A protein surface built from strands and loops poses a mixed chemical problem: a binder must cover nonpolar side chains without stranding the polar groups between them. The site considered here, on a DUF1659 domain-containing protein from Oscillospiraceae, set leucine, isoleucine and phenylalanine among acidic side chains and exposed backbone.

The target had this sequence: MDIEYLLKKSCISLEGQAFTTYGIAAVELRSRKTQFEITDVSLDKAFVSNLVKILNSSKIEICHFSEVVTDELNK

The starting design was a 74-residue minibinder: SPELDLTPEQAIRIAAAYIDYVRRPEGREIGTGAGRDLYEFMARLLEREPSPELRRAYDRLAALLEELKRRMRQ

Backbone model:
């Protein structure tokens, strides 16, 4: 597998309220270039960190990345 | 999970702002994290401080989140 999944922190501001949110980047190992990124997966860092761990340990193919994230969010 | 501490009036305004935010594409895929957490907070707020205005904002947010889920599944 050539992909590593990384936790990505960002901030969304809405009506003066700041939301720290967490996404996931799929990074190609040799080039170190981000191939795809899903921003704002969840505000829960622990949830997104665990999802990153699953994506990496299961060696999820990048073509399934969005489906795995969506399935975990819908549980 | 992040701690939201909003009055009903703040939650109504922020939900409306969130709907506008996700309708402005920025050229990358965006999830529903902030929207889902706001949705769950508003559900709890409705249990304690129900109002027609808060219910209406909650329902609009719910409808948007369902639409976004459908779009993400293609």
């Amino acid at each position: 597998m050539d992909i590593e999944y990384l936790l990505k922190k960002s901030c969304i501001s809405l009506e003066g309220q700041a939301f720290t949110t967490y996404g996931i980047a799929a990074v190609e190992l040799r080039s170190r270039k981000t191939q795809f990124e899903i921003t704002d997966v969840s505000l829960d860092k622990a949830f997104v960190s665990n999802l990153v761990k699953i994506l990496n340990s299961s060696k999820i193919e990048i073509c399934h990345f969005s489906e795995v994230v969506t399935d975990e969010l819908n549980k | 999970s992040p701690e939201l501490d909003l009055t009903p009036e703040q939650a109504i305004r922020i939900a409306a702002a969130y709907i506008d935010y996700v309708r402005r594409p920025e050229g990358r895929e965006i999830g529903t994290g902030a929207g889902r957490d706001l949705y769950e907070f508003m559900a709890r707020l409705l249990e304690r401080e129900p109002s027609p205005e808060l219910r209406r904002a909650y329902d609009r947010l719910a409808a948007l989140l369902e639409e976004l889920k459908r779009r993400m599944r293609q």

All structures and binding outcomes described here were computed, not measured.

In the starting model, the binder's first helix laid I14, A17, Y18 and Y21 around target L14. The following loop and the start of the second helix, from binder E29 to A34, made backbone hydrogen bonds with target T39 and D40. Each mutant was made from the baseline, meaning the best design up to that point, and was compared with it.

The first mutant combined I14Y and I30Y. Binder I14 lay against target L14, E15, Q17 and F19, while binder I30, in the loop, only grazed target T39 and D40. The pair was predicted to impair binding. No reliable bound structure emerged, so the new contacts were unknown. Tyrosine may have fitted poorly into the space left by I14, but the two changes could not be separated.

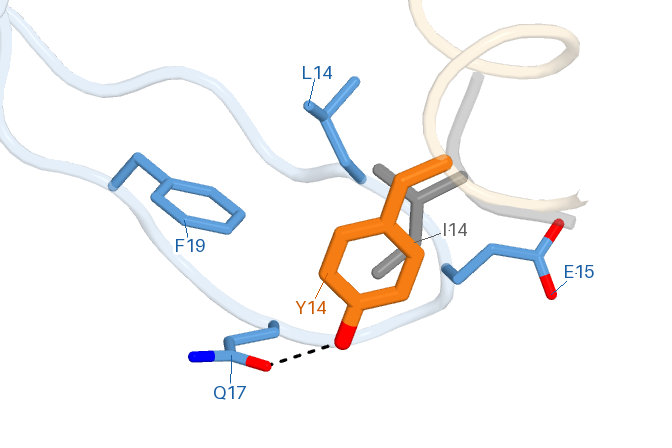
Binder change I14Y beside target L14, E15, Q17 and F19, with the old side chain gray, the new one orange and target residues blue. Dashes in these pictures mark polar contacts in a single prediction; a bond that most other predictions lack is treated as absent in the text.

Next came S1N with G33H. Binder S1 had no stable contact with the target, whereas G33, at the start of the second helix, shared a backbone hydrogen bond with target D40. This mutant was expected to be a far weaker binder, and its position on the target was uncertain. Glycine lets two main chains approach closely, and a histidine ring may have obstructed that approach.

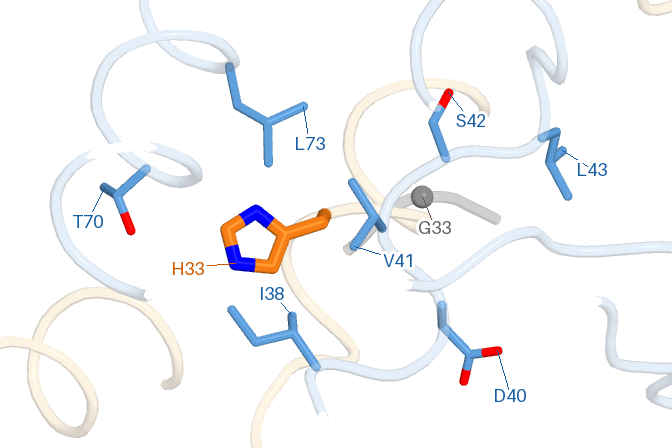
Binder change G33H, with target D40, V41, S42 and L43.

A17F enlarged a first-helix residue that touched target L14, and the accompanying D37I removed a charge from a second-helix residue that touched target L43. Predicted binding was essentially unchanged, and neither change was kept. Binder F17 reached target L14 and E15, and I37 still met target L43, but binder I14 lost contact with target Q17 and F19. Gains and losses may have cancelled.

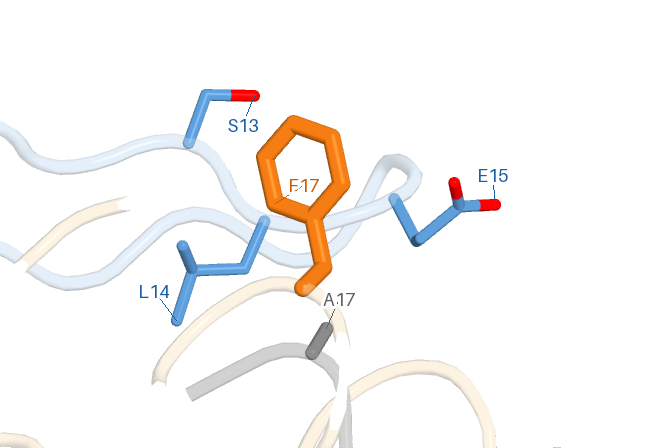
Binder change A17F next to target S13, L14 and E15.

Y18R was then paired with E29Q. Binder Y18 rested on target L14, and the loop residue E29 touched target F36 while hydrogen bonding through its backbone to target T39. The mutant was inferior by the score and gave no dependable complex. Glutamine could in principle make the same backbone bonds, which cast some suspicion on the charged arginine beside a leucine, although neither change was isolated.

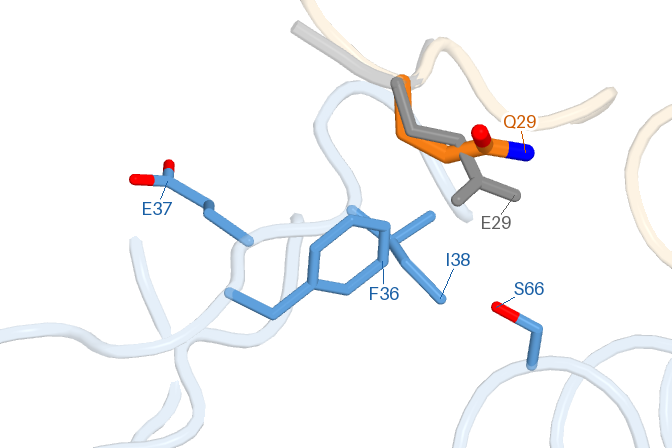
Binder change E29Q near target F36, E37 and I38.

The single change I14G removed the first-helix side chain that spanned target L14, E15, Q17 and F19. It was predicted to impair binding severely. The binder could no longer be placed with confidence. Glycine probably left the nonpolar patch uncovered, and its flexibility may also have destabilized the helix.

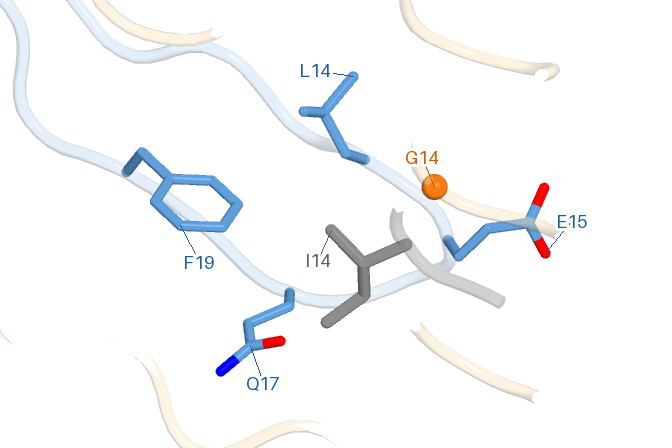
Binder change I14G, with target L14, E15, Q17 and F19.

Another mutant carried Y21F and A34E. Binder Y21, in the first helix, contacted target I12 and L14, and the backbone of A34, in the second, hydrogen bonded to target D40. A much weaker binder was expected, and no well-defined complex was found. One plausible cause was repulsion between the new glutamate and target D40, though the loss of the tyrosine hydroxyl could not be excluded from this mutant alone.

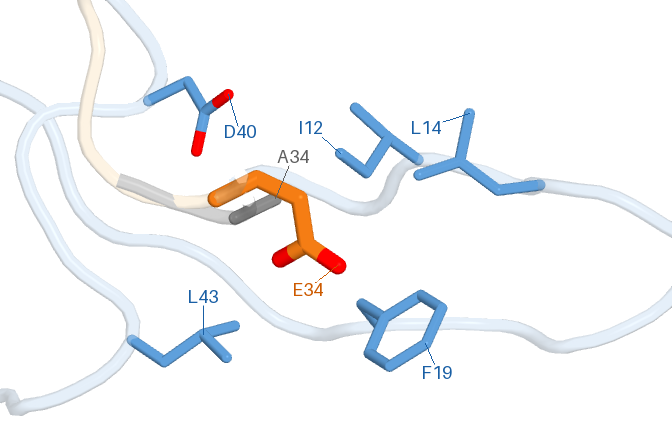
Binder change A34E among target I12, L14, F19, D40 and L43.

G31K and G33K replaced glycines in the binder's loop and second helix, whose backbones bonded to those of target T39 and D40, respectively. By the score, the result was far inferior. Its binding geometry remained unresolved. Lysines might seem suited to the neighborhood of an aspartate, but any attraction was probably outweighed by the cost of adding side chains where the backbones met.

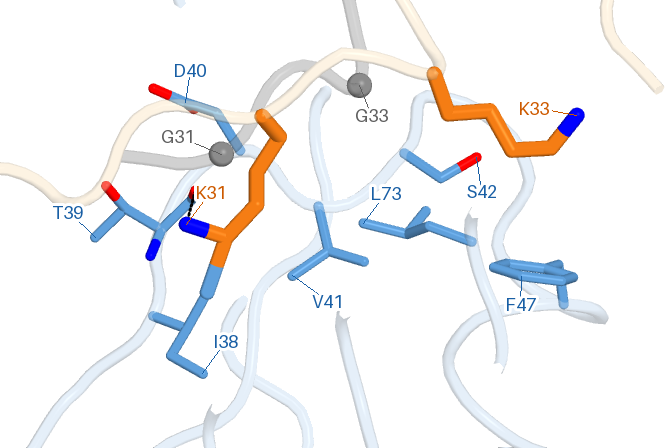
Binder changes G31K and G33K along target I38, T39, D40, V41 and S42.

Y18F removed only the hydroxyl from the binder ring that lay on target L14. This change was predicted to impair binding. F18 still touched target L14, and binder R36 gained contact with target L73, but binder E29 lost both its contact with target F36 and its bond to the backbone of target T39. The hydroxyl may have helped position the loop indirectly, although the contacts did not show how.

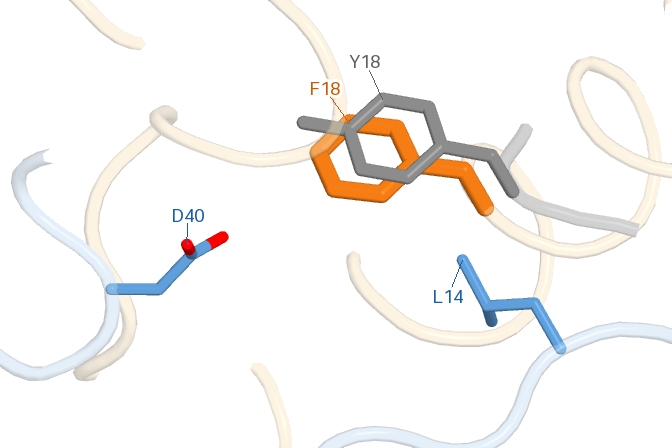
Binder change Y18F, with target L14 and D40.

Y18Q exchanged the same ring on target L14 for a flexible, neutral amide. The mutant was expected to bind more weakly than the baseline. No trustworthy arrangement of the two chains was obtained. Glutamine could offer hydrogen bonds, but presumably could not replace the broad face of an aromatic ring.

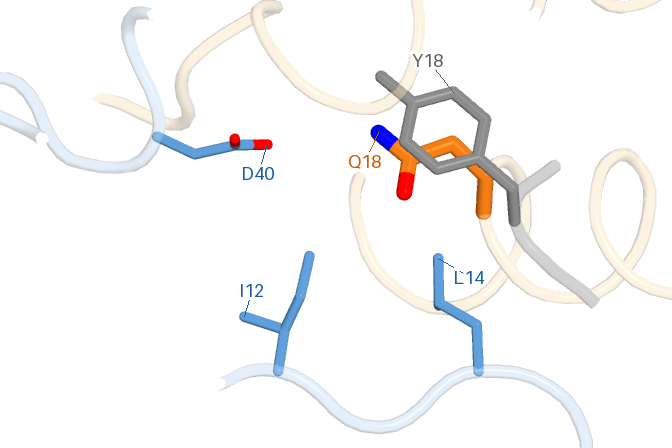
Binder change Y18Q near target I12, L14 and D40.

With Y18K, the tyrosine touching target L14 gave way to a long side chain ending in a positive charge. Binding was predicted to be greatly impaired, and the model settled on no clear interface. Losing the ring while bringing a charge near a nonpolar surface was a likely explanation. Taken together, the variants suggested that both the ring and the hydroxyl of Y18 mattered.

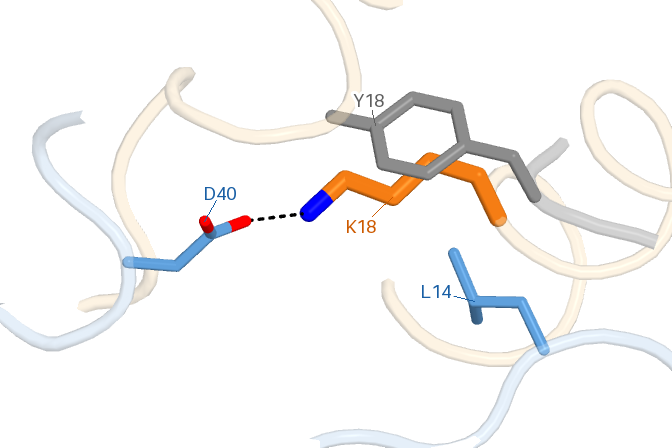
Binder change Y18K beside target L14 and D40.

A34R placed arginine at the second-helix position whose backbone bonded to target D40. This mutant was far inferior by the score and had no reliable binding mode. Since glutamate here had also accompanied a large loss, repulsion from target D40 could not be the whole explanation. Nearby target I12, F19 and L43 may have made a poor environment for a charge of either sign.

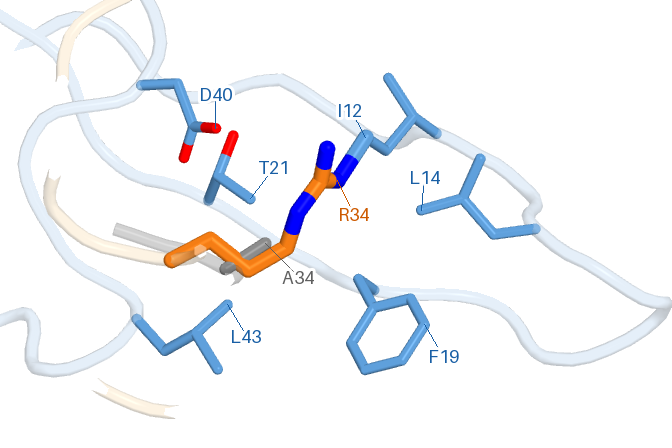
Binder change A34R among target I12, L14, F19, T21, D40 and L43.

I14N and G31L were introduced together. Binder I14 had covered target L14, E15, Q17 and F19, and the loop residue G31 had paired its backbone with target T39. The combination was expected to make a much weaker binder. Its contacts could not be established. Asparagine may have supplied too little nonpolar surface, leucine may have crowded the loop, or both.

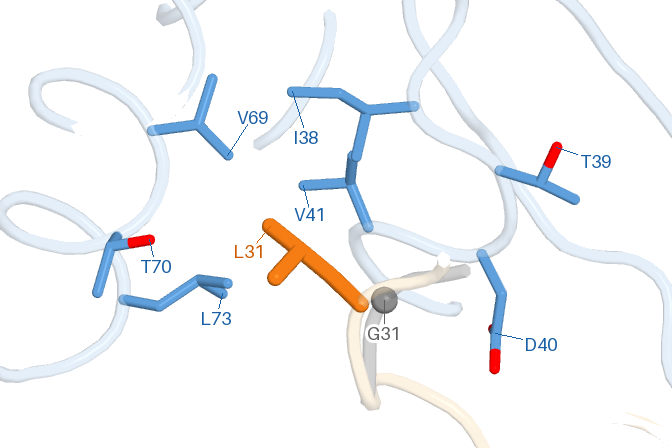
Binder change G31L, with target I38, T39, D40, V41 and L73.

The next mutant joined T32S to D37T. Binder T32, in the loop, made a backbone hydrogen bond with target D40, and D37 leaned on target L43 from the second helix. These changes were predicted to improve binding greatly, and both entered the baseline.

S32 and T37 kept the contacts of the residues they replaced. Elsewhere, binder R36 gained a hydrogen bond to the backbone of target V41 and a contact with target L73, and binder M72 reached target I38, while binder I14 lost touch with target E15. Removing a negative charge near target D40 and D44 may have helped, as may trimming a methyl group from the loop. Neither change could be credited alone, particularly as the mutant containing D37I had removed the same charge without a net gain.

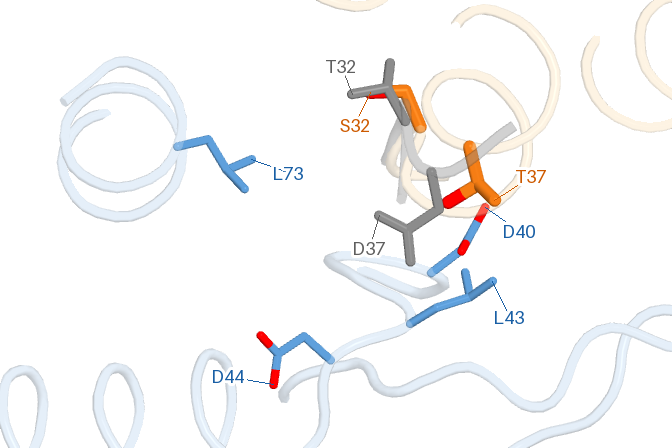
Binder changes T32S and D37T, with target D40, L43, D44 and L73.

On this baseline, P2F was combined with G33N. Binder P2, near the amino terminus, touched target L43, and G33 used its backbone to hydrogen bond with target D40. The mutant was far inferior by the score, with no convincing placement on the target. Even a modest side chain may have been too much at binder position 33, though replacing the proline could also have contributed.

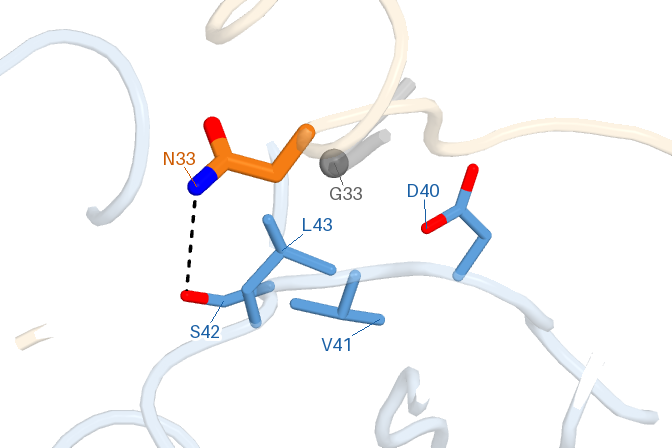
Binder change G33N beside target D40, V41, S42 and L43.

G33R altered the same partner of target D40, this time alongside R73F. Binder R73, in the third helix, touched target T70 and formed a salt bridge with target D71. The pair was predicted to impair binding sharply, and the complex was poorly defined. Phenylalanine could not keep a salt bridge, and arginine probably crowded the backbone contact. Every mutant lacking G33 had fared much worse, although each carried a second change.

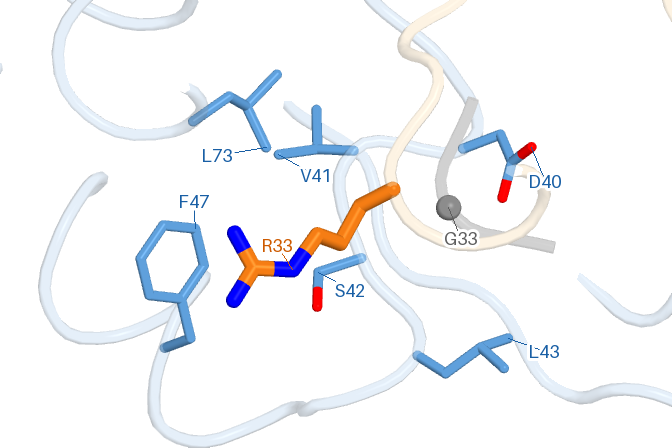
Binder change G33R near target D40, V41, S42, L43, F47 and L73.

Y21F was tried again, now with I30V. Binder Y21 sat against target I12 and L14, while I30 made only glancing contact with target T39. The mutant was expected to bind about as well as the baseline and was not adopted. F21 and V30 preserved those contacts, though binder R73 no longer lay against target T70. The hydroxyl at binder position 21 thus appeared dispensable, pointing to A34E as the likelier cause of the earlier loss.

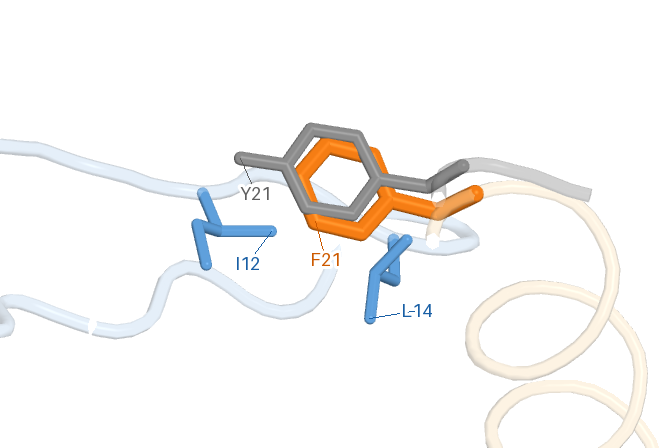
Binder change Y21F, with target I12 and L14.

A34L put leucine near the start of the second helix, where the baseline's alanine touched target F19 and bonded through its backbone to target D40. The change was predicted to improve binding and was carried forward.

Binder L34 kept the hydrogen bond and contacted target I12 and L43 as well as F19. Binder P2 gained contact with target D44, and I14 regained target E15. Binder R36 moved its hydrogen bond from the backbone of target V41 to that of target L73, while binder M72 lost target I38. Leucine probably filled a nonpolar hollow that alanine had left partly empty. Glutamate and arginine, though tested on the earlier baseline, had therefore more likely suffered from charge than from bulk alone.

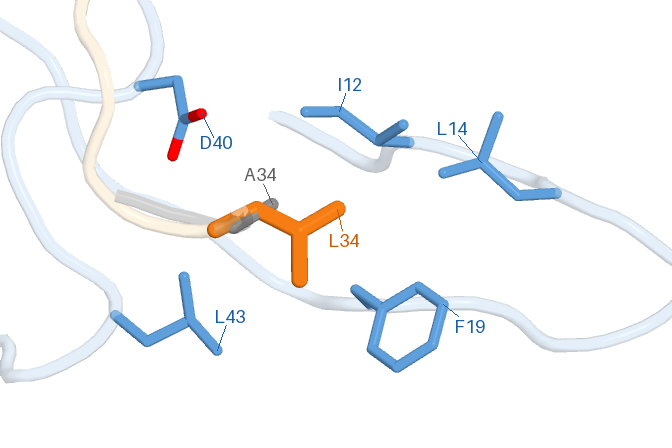
Binder change A34L among target I12, L14, F19, D40 and L43.

The best design overall carried T32S, A34L and D37T, and was expected to be a far stronger binder than the starting design. Its interface was modelled with confidence.

Its sequence was: SPELDLTPEQAIRIAAAYIDYVRRPEGREIGSGLGRTLYEFMARLLEREPSPELRRAYDRLAALLEELKRRMRQ

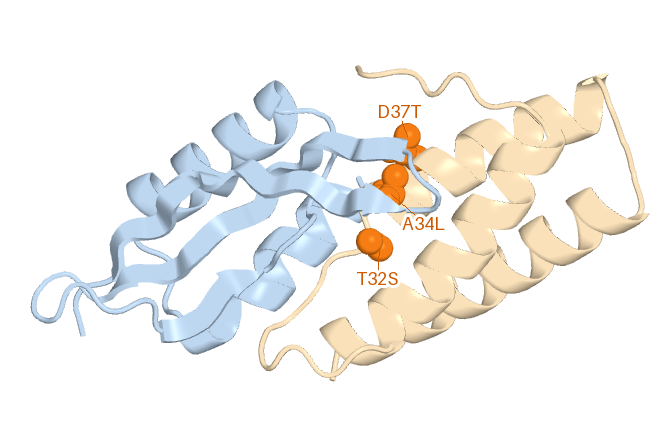
The whole final complex, with the target pale blue, the binder pale orange and the changed side chains S32, L34 and T37 as orange spheres.

The predictions favored a binder that covered the nonpolar patch of target I12, L14, F19 and L43 with uncharged side chains of suitable shape. On the binder, this meant isoleucine at position 14, tyrosine with its hydroxyl at 18, an aromatic ring at 21 and leucine at 34. They also favored close backbone pairing of binder residues 29 to 34 with target T39 and D40, with glycines retained at binder positions 31 and 33. Serine at 32 and threonine at 37, both small and neutral, were favored as a pair.

The changes to avoid, by the same predictions, were removing the side chain at binder position 14, replacing Y18, and putting a charge at 34. Adding side chains at 31 or 33 also appeared costly, although that evidence came only from paired changes. Despite the acidic residues at this site, no mutant that introduced lysine or arginine was predicted to improve binding.